# Reading a nanobody interface on a flavin reductase-like protein

The target is a flavin reductase like domain-containing protein from Chloroflexota; the sequence may be one domain of it. The binder is a nanobody, a single antibody domain whose three variable loops are called CDR1, CDR2 and CDR3.

Target sequence: MLNENDGLRQVMRNWASGVTIVTAAAESIHHGMTVSSFTSISLQPPQVLVSLEKTSRTHELAQRSGYFGITILAQDQEAISDRFAGRISTMNENRFEGLAIETLTSGAPFIIGGLAYLDCHIVHTYDSGTHTLFIGEVIAMRTAQTGQPLLYYDREYRTLG

Starting nanobody sequence: QVQLQESGGGLVQPGGSLRLSCSASGSTFIPNLMGWYRQALGKQRELVANININGNTYYIDSVKGRFTISRDNAKNMVYLQMNSLKPEDTAVYFCNAKVIRRSRKSTIEQYWGQGTQVTVSS

Co-folded model of the target and the binder:
């Protein structure tokens, strides 16, 4: 019988994606988390979607501020992705330790070294079980550098060939 | 030049109810996000609830199920219905509005009301 929760995890190993860090800041506190469930929705208006776990600090800060940021990771940023996925337990209290960051409009931190930044205000949220879907309208953006993206496929990081 | 004015604060017994109102004037723009913050004596100001222009709401855990935020975009009003009030809810409550100004480089303008006192005591 297909369609158990573990079955979905196995099926989704066939889906390749880019890797982002979604960030938020409120009241002098900031946090971020690795997200591969990112997609562009439309250009007019310029909207994107991310799915965030309800229990994450980033989910809370995004809702408190009304904004979130997205850093699209470059191919050499596997260590950043692992850190913001919570895989480096000694850094979970301050995932930004030792990282250079910058901001655009909302105060959400963007990780220096990424390919591109999207600064978004939340226009809609939808409850989806353990996650909330955030629809964001882009209010500022930057292509920070030319380069190849970090990819995720079959539970491994990949690069373009 | 947005001006925010709160009303509806006061003294109430534990278990009582109050309804706060906040009017936004002085702008042709409807705020993208409106909310209520509170500051108890000796503590930092904290978010209580917010509501965006599309009606999506957020509440901190300590008020979920007791407080309801709503807004009327046509009147530029935001409301906070506070039920089952507790002494811990005693604070000055501030209305907040965030407006996105679209330009070549978009900015976010944040506005605060003067605050209204809510006191819950037996």
């Amino acid at each position: 019988m297909l369609n158990e929760n573990d079955g979905l995890r196995q099926v989704m190993r066939n889906w390749a994606s880019g890797v982002t860090i979604v960030t938020a800041a409120a009241e002098s506190i900031h946090h971020g988390m690795t997200v591969s469930s990112f997609t562009s929705i439309s250009l007019q208006p310029p909207q994107v979607l991310v799915s965030l776990e309800k229990t994450s600090r980033t989910h809370e800060l995004a809702q408190r501020s009304g904004y979130f940021g997205i850093t699209i990771l470059a191919q050499d940023q596997e260590a950043i992705s692992d850190r913001f996925a919570g895989r480096i337990s000694t850094m979970n209290e301050n995932r930004f330790e030792g990282l250079a960051i910058e901001t655009l409009t909302s105060g959400a931190p963007f990780i220096i070294g990424g390919l591109a930044y999207l600064d978004c205000h939340i226009v809609h949220t939808y409850d989806s079980g353990t996650h909330t879907l955030f629809i964001g309208e882009v209010i500022a953006m930057r292509t920070a550098q030319t380069g190849q993206p970090l990819l995720y496929y079959d539970r491994e990081y990949r690069t373009l060939g | 030049q947005v001006q925010l004015q709160e009303s509806g604060g006061g003294l109430v017994q534990p278990g009582g109810s109050l309804r706060l109102s906040c009017s936004a004037s002085g702008s042709t723009f409807i705020p993208n996000l409106m909310g209520w913050y509170r500051q108890a004596l000796g503590k930092q100001r904290e978010l209580v609830a917010n509501i965006n222009i599309n009606g999506n709401t957020y509440y901190i855990d300590s008020v979920k199920g007791r407080f309801t935020i709503s807004r009327d975009n046509a009147k530029n009003m935001v409301y906070l219905q506070m039920n089952s009030l507790k002494p811990e809810d005693t604070a000055v409550y501030f209305c907040n509005a965030k407006v996105i100004r679209r330009s070549r480089k978009s900015t976010i303008e944040q506005y605060w009301g003067q605050g209204t006192q809510v006191t819950v005591s037996s």

Residues are numbered sequentially along each chain. The structures and the binding outcomes below all come from a prediction model; none has been measured in a laboratory.

The site combines a helical patch around the target's Gln63, Arg64 and Ser65 with strands carrying Tyr67, His121 to Thr125, Glu137 and Ile139, and a loop at Thr105 and Ser106. In the starting model, CDR2 covers the helix and the 122–124 strand. Its Asn50, Asn52 and Asn54 side chains hydrogen-bond to target backbone, while Tyr58 lies against Gln63 and Arg64. In CDR3, Ile100 and Ile108 supply greasy contacts, and Arg102 forms a salt bridge with the target's Glu137. This design is the first template; each variant is compared with the template current at the time.

## 1. Positions 50 and 100

What happens when CDR2 receives p.Asn50Gly and CDR3 receives p.Ile100Trp?

Result: the variant scores far below the template, which stays in place. In the template, the Asn50 side chain hydrogen-bonds to the backbone of target Gln63 and Arg64, and Ile100 packs against His121 and Ile139. The model finds no dependable placement for the variant, so its new contacts cannot be read. A likely contributor is that glycine has no side chain with which to replace the asparagine's hydrogen bonds.

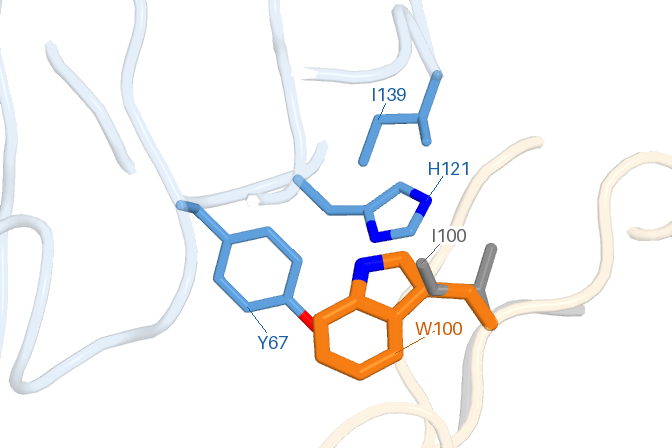
p.Ile100Trp, with the variant laid onto the earlier design's pose: the old side chain is gray, the new one orange, and target residues Tyr67, His121 and Ile139 are blue. Throughout, dashed lines are the polar contacts of just the one model drawn; some don't hold up in repeat predictions, and the text doesn't count them.

## 2. Positions 56 and 106

How does the interface respond to p.Asn56Asp in CDR2 together with p.Ser106Ile in CDR3?

Result: this is a better predicted binder, and it becomes the template. Asp56 keeps the asparagine's contact with target His124 and adds a side-chain hydrogen bond to the backbone of Thr125. Ile106 gives up the hydrogen bond that Ser106 made through its own backbone to target Thr105, but packs on Ile139. Probably this greasy pairing helps. There are costs elsewhere: Asn52 loses its bond to Ile122, Ile100 its contact with Ile139, and Arg102 its bond to Val138. The two replacements' shares cannot be separated.

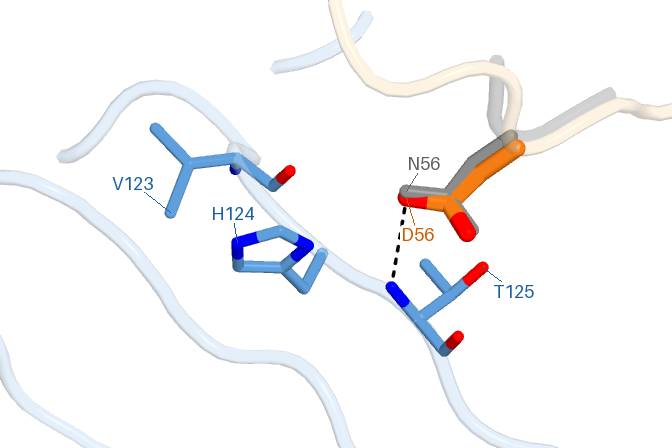
p.Asn56Asp, shown with target residues Val123, His124 and Thr125.

## 3. Positions 50, 106 and 108

Can the interface accommodate p.Asn50Gly in CDR2 with p.Ile106Val and p.Ile108Ala in CDR3?

Result: predicted affinity falls sharply, and the template is unchanged. There, Asn50 bonds to the backbone of target Gln63, Ile106 packs on Ile139, and Ile108 touches Tyr67, Thr105, Ser106 and Ile139. The variant has no trustworthy pose. Alanine is much smaller than isoleucine, so a loss of packing at position 108 may contribute, but three simultaneous replacements prevent a clear assignment.

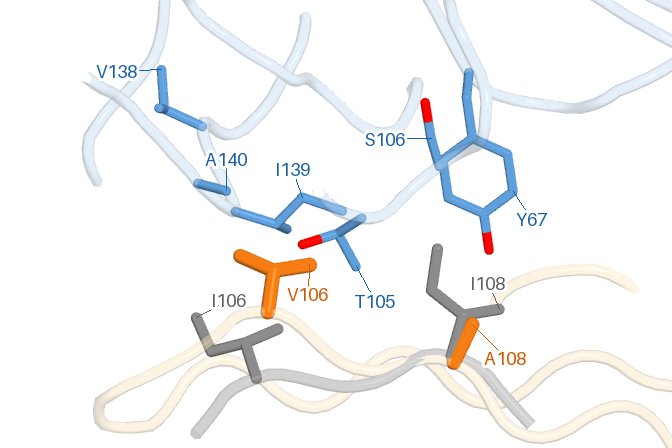
p.Ile108Ala and p.Ile106Val, with the variant laid onto the earlier design's pose, near target residues Tyr67, Thr105, Ser106, Val138, Ile139 and Ala140.

## 4. Positions 100, 106 and 108

What if three CDR3 isoleucines change at once, through p.Ile100Asp, p.Ile106Glu and p.Ile108Phe?

Result: the variant is expected to be a much weaker binder, so the template remains. The original side chains cover target His121 (Ile100), Ile139 (Ile106) and the Tyr67, Thr105, Ser106 and Ile139 group (Ile108). With the replacements, the model cannot settle the complex. Placing acidic groups where greasy side chains had packed is a plausible reason, although the effect of Phe108 is not isolated.

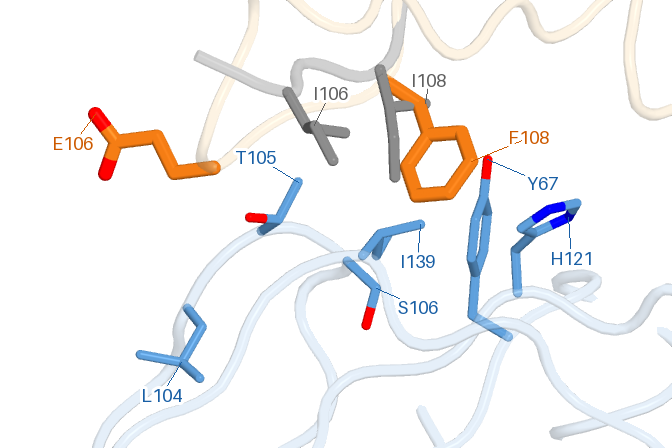
p.Ile108Phe and p.Ile106Glu, with the variant laid onto the earlier design's pose, near target residues Tyr67, Leu104, Thr105, Ser106, His121 and Ile139.

## 5. Positions 29, 32 and 100

What do p.Phe29Ser and p.Asn32Asp in CDR1 do alongside p.Ile100Leu in CDR3?

Result: the variant scores above the template and takes its place. Position 29 has no lasting target contact before or after. Asn32 only grazes target His121, whereas Asp32 packs on it, and Leu100 keeps the contact with His121 that Ile100 had. An acid beside a histidine may be favorable, particularly if the histidine is protonated. Still, the contacts change little, and they do not show which replacement matters most.

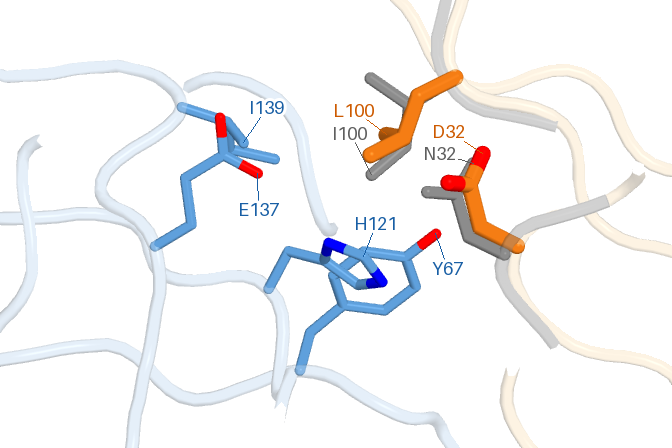
p.Ile100Leu and p.Asn32Asp, shown with target residues Tyr67, His121, Glu137 and Ile139.

## 6. Positions 33, 50 and 100

Do three branched aliphatic side chains fit, with p.Leu33Ile in CDR1, p.Asn50Ile in CDR2 and p.Leu100Val in CDR3?

Result: there is a large predicted loss, and the template is retained. Its Leu33 lies only lightly against target Ser65 and Gly66, Asn50 bonds to the backbone of Gln63, and Leu100 packs on His121. No reliable arrangement emerges for the variant. Isoleucine's side chain cannot form the hydrogen bond made by Asn50, which may account for part of the fall.

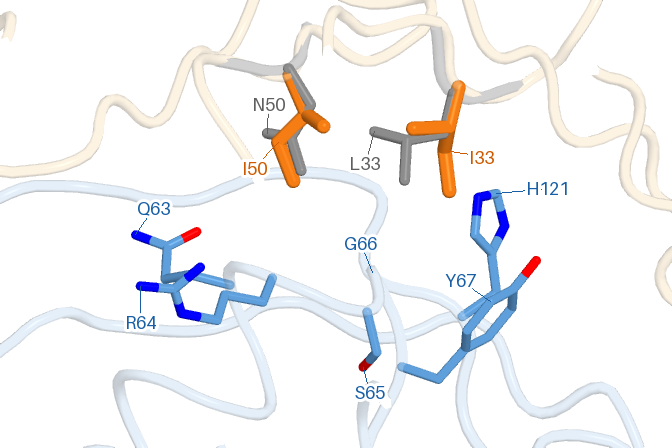
p.Leu33Ile and p.Asn50Ile, with the variant laid onto the earlier design's pose, near target residues Gln63, Arg64, Ser65, Gly66, Tyr67 and His121.

## 7. Positions 54, 58 and 100

How does the complex fare with p.Asn54His and p.Tyr58Glu in CDR2 plus p.Leu100Glu in CDR3?

Result: this is a far poorer predicted binder, leaving the template as it was. Asn54 had bonded to the backbone of target Val123 and packed on His124; Tyr58 had packed on Gln63, and Leu100 on His121. The variant's placement is too uncertain to say what replaces them. Exchanging greasy Leu100 for a charged glutamate could be harmful, but the other two changes may matter as well.

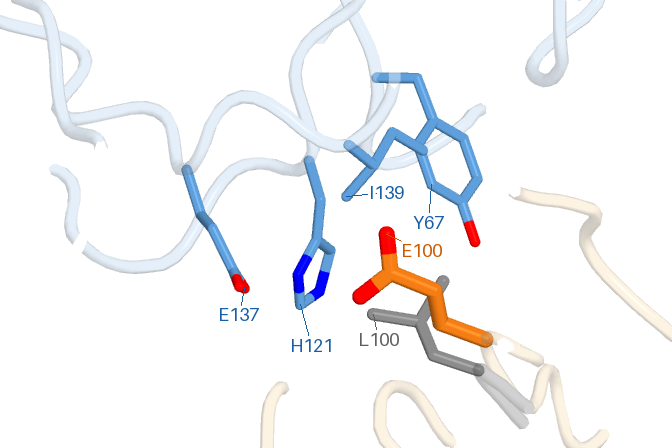
p.Leu100Glu, with the variant laid onto the earlier design's pose, near target residues Tyr67, His121, Glu137 and Ile139.

## 8. Positions 98, 100 and 106

What follows from p.Lys98His, p.Leu100Ile and p.Ile106Pro, all in CDR3?

Result: predicted affinity rises, and this variant becomes the template. Lys98 had bonded to the backbone of target Ser65; His98 instead hydrogen-bonds to Tyr67 and packs on it. Ile100, restored to the starting residue, reaches both His121 and Ile139. Pro106 packs on Ile139 and Ala140, and its backbone bonds to Thr105. Elsewhere, Asn52 regains its bond to Ile122, Asp56 gains another to Thr125, and Arg102 packs on Glu137. The gain plausibly reflects this broader set of contacts, not one identifiable replacement.

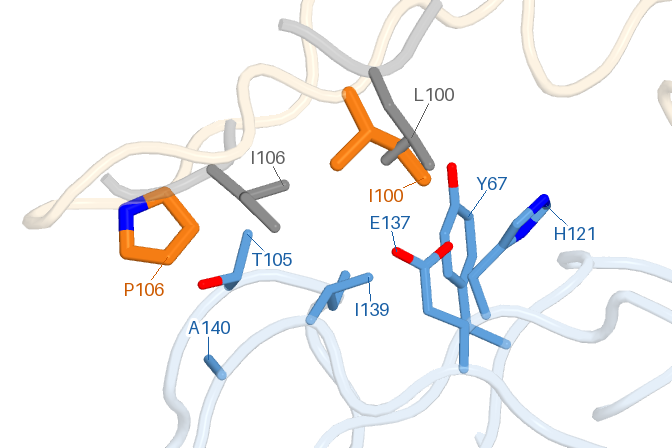
p.Leu100Ile and p.Ile106Pro, shown with target residues Tyr67, Thr105, His121, Glu137, Ile139 and Ala140.

## 9. Positions 56, 100 and 102

Can p.Asp56Ser in CDR2 work with p.Ile100His and p.Arg102Trp in CDR3?

Result: the variant scores far below the template, which does not change. Ser56 has only light contact with target Val123, His124 and Thr125, without Asp56's hydrogen bonds. His100 bonds to Tyr67 and still touches His121, but leaves Ile139. Trp102 packs on Ile139, yet the salt bridge to Glu137 is gone. That lost charge pairing is one likely cost. Asn52 gains contact with Val123, while Pro106 loses Ala140.

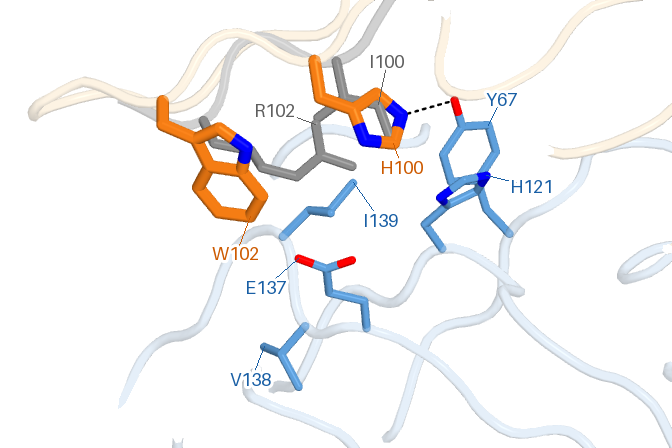
p.Ile100His and p.Arg102Trp, shown with target residues Tyr67, His121, Glu137, Val138 and Ile139.

## 10. Positions 32, 58 and 100

What is the effect of p.Asp32His in CDR1, p.Tyr58Ser in CDR2 and p.Ile100Thr in CDR3?

Result: the variant is expected to be a far weaker binder, and the template holds. In the template, Asp32 packs on target His121, Tyr58 on Gln63 and Arg64, and Ile100 on His121 and Ile139. The new complex has no well-defined pose. Serine is much smaller than tyrosine and has no aromatic ring, so weaker cover over the helix is a reasonable suspicion, not an isolated cause.

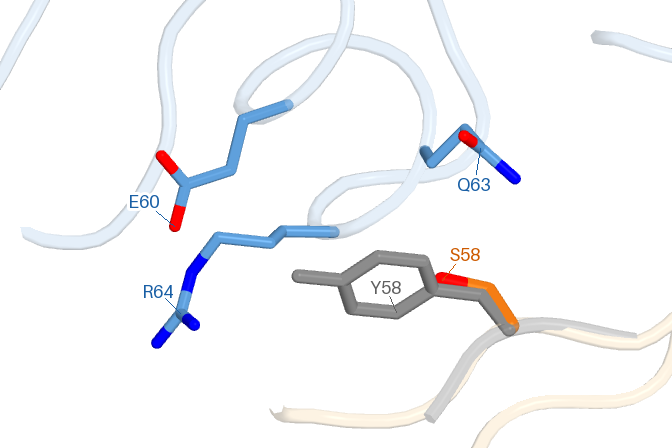
p.Tyr58Ser, with the variant laid onto the earlier design's pose, near target residues Glu60, Gln63 and Arg64.

## 11. Positions 58 and 100

Does a larger aromatic in CDR2, p.Tyr58Trp, combine well with p.Ile100Thr in CDR3?

Result: there is a large predicted loss, so the template carries on. Trp58 still packs on target Gln63 and Arg64, just as Tyr58 does. Thr100, however, is left with a faint contact to Ile139 and none listed to His121. Threonine is smaller and more polar than isoleucine, which may weaken this greasy contact. Arg102 also loses its packing on Glu137, and Pro106 its contact with Ala140. Tryptophan's own effect remains unresolved.

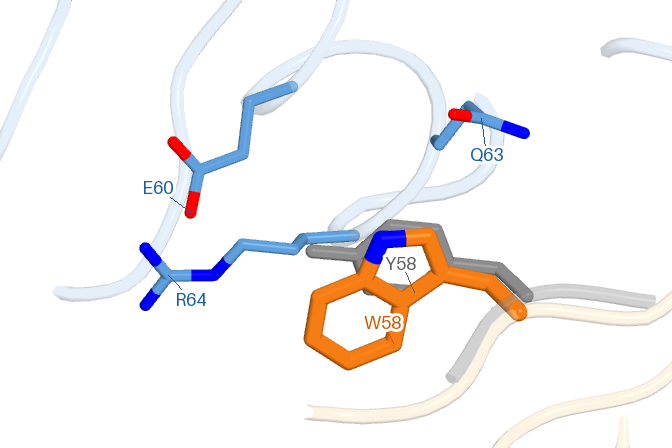
p.Tyr58Trp, shown with target residues Glu60, Gln63 and Arg64.

## 12. Positions 33 and 102

What changes with p.Leu33Ile in CDR1 and p.Arg102Ile in CDR3?

Result: this is a much poorer predicted binder, and the template is kept. Leu33 makes only slight contact with target Ser65, Gly66 and His121, whereas Arg102 packs on Glu137 and forms a salt bridge with it. The variant yields no confident structure. Isoleucine is uncharged and cannot form that salt bridge, a likely factor in the fall, though the Leu33 change may also contribute.

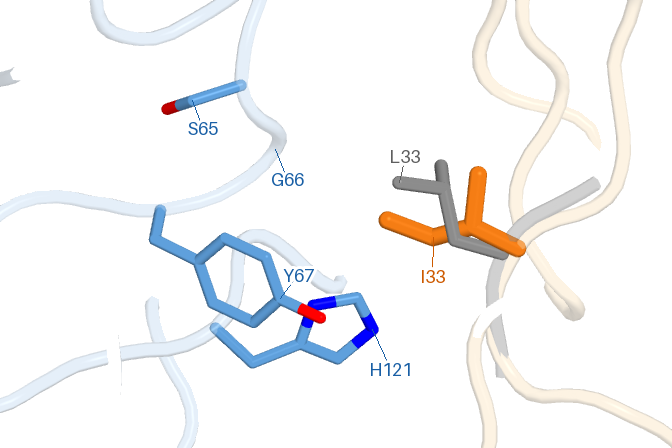
p.Leu33Ile, with the variant laid onto the earlier design's pose, near target residues Ser65, Gly66, Tyr67 and His121.

## 13. Positions 52, 56 and 108

How do p.Asn52Phe and p.Asp56Glu in CDR2 behave with p.Ile108Leu in CDR3?

Result: predicted affinity falls by a large margin, and the template stands. Phe52 packs on target Gly66 and Ile122 but loses Asn52's bonds to the backbone of Ile122 and Val123. Glu56 keeps both hydrogen bonds to Thr125, though not the packing on His124. Leu108 touches only Tyr67. New bonds from Asp32's backbone to His121 and from Asn54 to His124 do not rescue the score; Asn50 also loses its bond to Gln63. Phenylalanine's inability to hydrogen-bond through its side chain may be part of the problem.

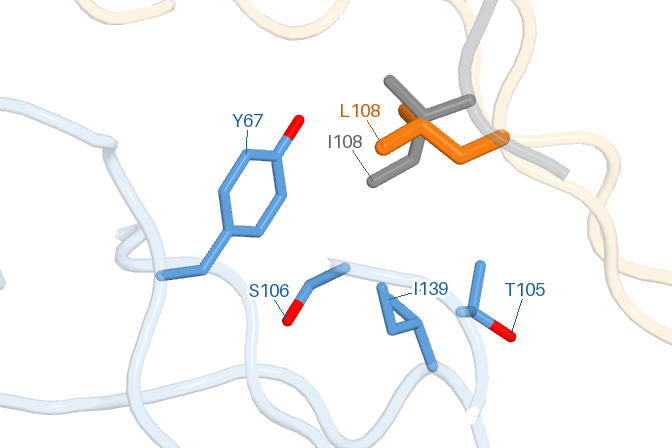
p.Ile108Leu, shown with target residues Tyr67, Thr105, Ser106 and Ile139.

## 14. Positions 54, 56 and 100

Where does the binder settle with p.Asn54Asp and p.Asp56Leu in CDR2 and p.Ile100Met in CDR3?

Result: the variant scores far below the template, which is not replaced. The binder adopts a different pose. Asp54 has no stable target contact, Leu56 lies loosely near Thr103, Leu104 and Thr105, and Met100 packs on Ser65. The original contacts with Val123, His124 and Thr125 from positions 54 and 56 are absent. Leucine cannot replace Asp56's side-chain hydrogen bonds, which may help explain the shift.

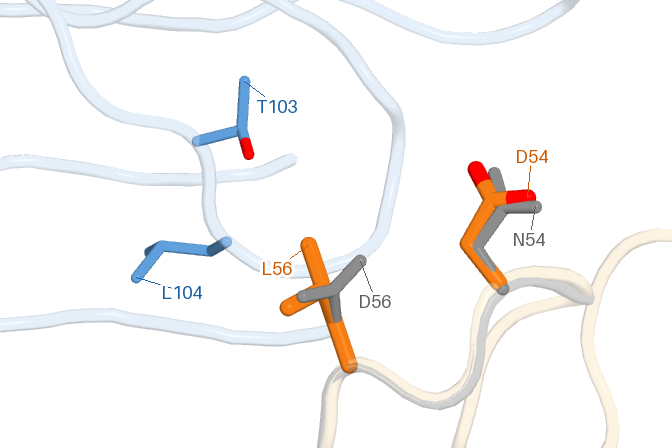
p.Asp56Leu and p.Asn54Asp, with the old binder laid onto the new pose, near target residues Thr103 and Leu104.

## 15. Positions 106 and 108

Can CDR3 take bulkier side chains through p.Pro106Leu and p.Ile108Phe?

Result: the variant is expected to be a much weaker binder, and the template persists. Leu106 keeps its packing on target Ile139 but loses Ala140 and the backbone hydrogen bond to Thr105. Phe108 keeps Tyr67 and Thr105 but loses Ser106 and Ile139. Arg102 no longer packs on Glu137. The larger side chains may fit this surface less well, though their separate effects are unknown.

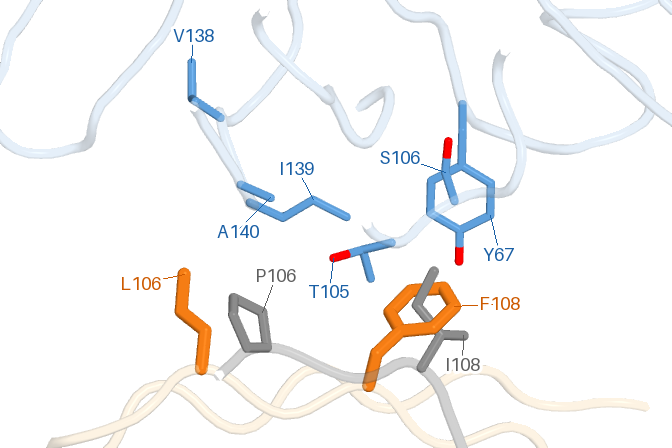
p.Ile108Phe and p.Pro106Leu, shown with target residues Tyr67, Thr105, Ser106, Val138, Ile139 and Ala140.

## 16. Positions 54, 56 and 106

What do p.Asn54Ser and p.Asp56Tyr in CDR2 bring when joined by p.Pro106Asn in CDR3?

Result: there is a large predicted loss, and the template is again unchanged. It relies on Asn54 at target Val123 and His124, Asp56 at His124 and Thr125, and Pro106 at Thr105, Ile139 and Ala140. The variant's pose is unresolved, so the fate of these contacts is unknown. Polar Asn106 may suit the greasy Ile139 and Ala140 surface less well than proline.

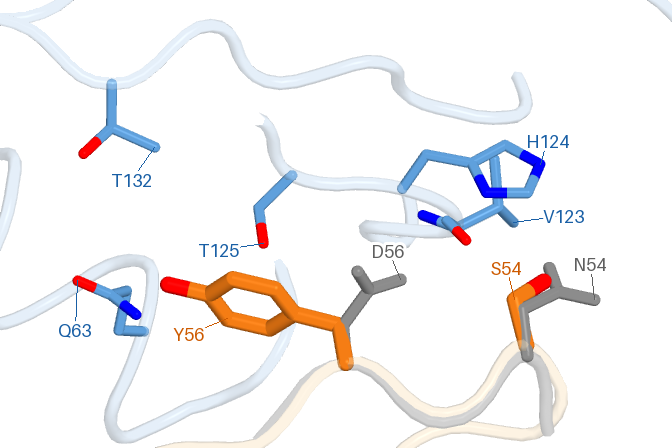
p.Asp56Tyr and p.Asn54Ser, with the variant laid onto the earlier design's pose, near target residues Gln63, Val123, His124, Thr125 and Thr132.

## The best design and what the target wants

The best design is the template established in trial 8. It is a far better predicted binder than the starting nanobody, from which it differs by p.Phe29Ser, p.Asn32Asp, p.Asn56Asp, p.Lys98His and p.Ser106Pro.

Final nanobody sequence: QVQLQESGGGLVQPGGSLRLSCSASGSTSIPDLMGWYRQALGKQRELVANININGDTYYIDSVKGRFTISRDNAKNMVYLQMNSLKPEDTAVYFCNAHVIRRSRKPTIEQYWGQGTQVTVSS

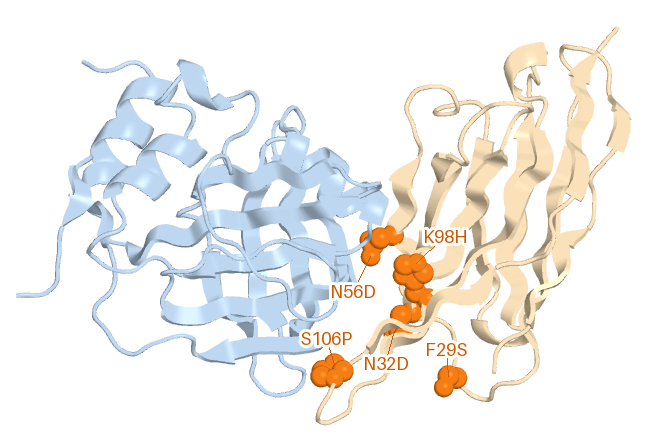
The whole final complex, with the target pale blue, the binder pale orange, and the side chains that differ from the start shown as orange spheres.

For CDR2, the predictions favor side chains that hydrogen-bond to the target's exposed backbone: Asn50 at Gln63 and Arg64, Asn52 at Ile122 and Val123, and Asn54 at Val123. Asp56 suits Thr125; the longer Glu56 keeps those bonds but appears in a losing combination. Tyr58 covers Gln63 and Arg64, and no tested alternative improves the prediction.

For CDR3, they favor a greasy residue at 100, with isoleucine and leucine both appearing in improved designs, and isoleucine at 108. Position 106 accepts isoleucine and then proline against Ile139. Arg102 pairs with the acidic Glu137, and His98 engages Tyr67. In CDR1, Asp32 beside His121 accompanies a gain.

The predictions advise against removing the CDR2 hydrogen bonds, placing acids at 100 or 106, or giving up the positive charge at 102. Being greasy is not enough: valine, methionine and tryptophan at 100 all occur in losing variants. Because every trial combines replacements, these are preferences to test singly, not proven rules.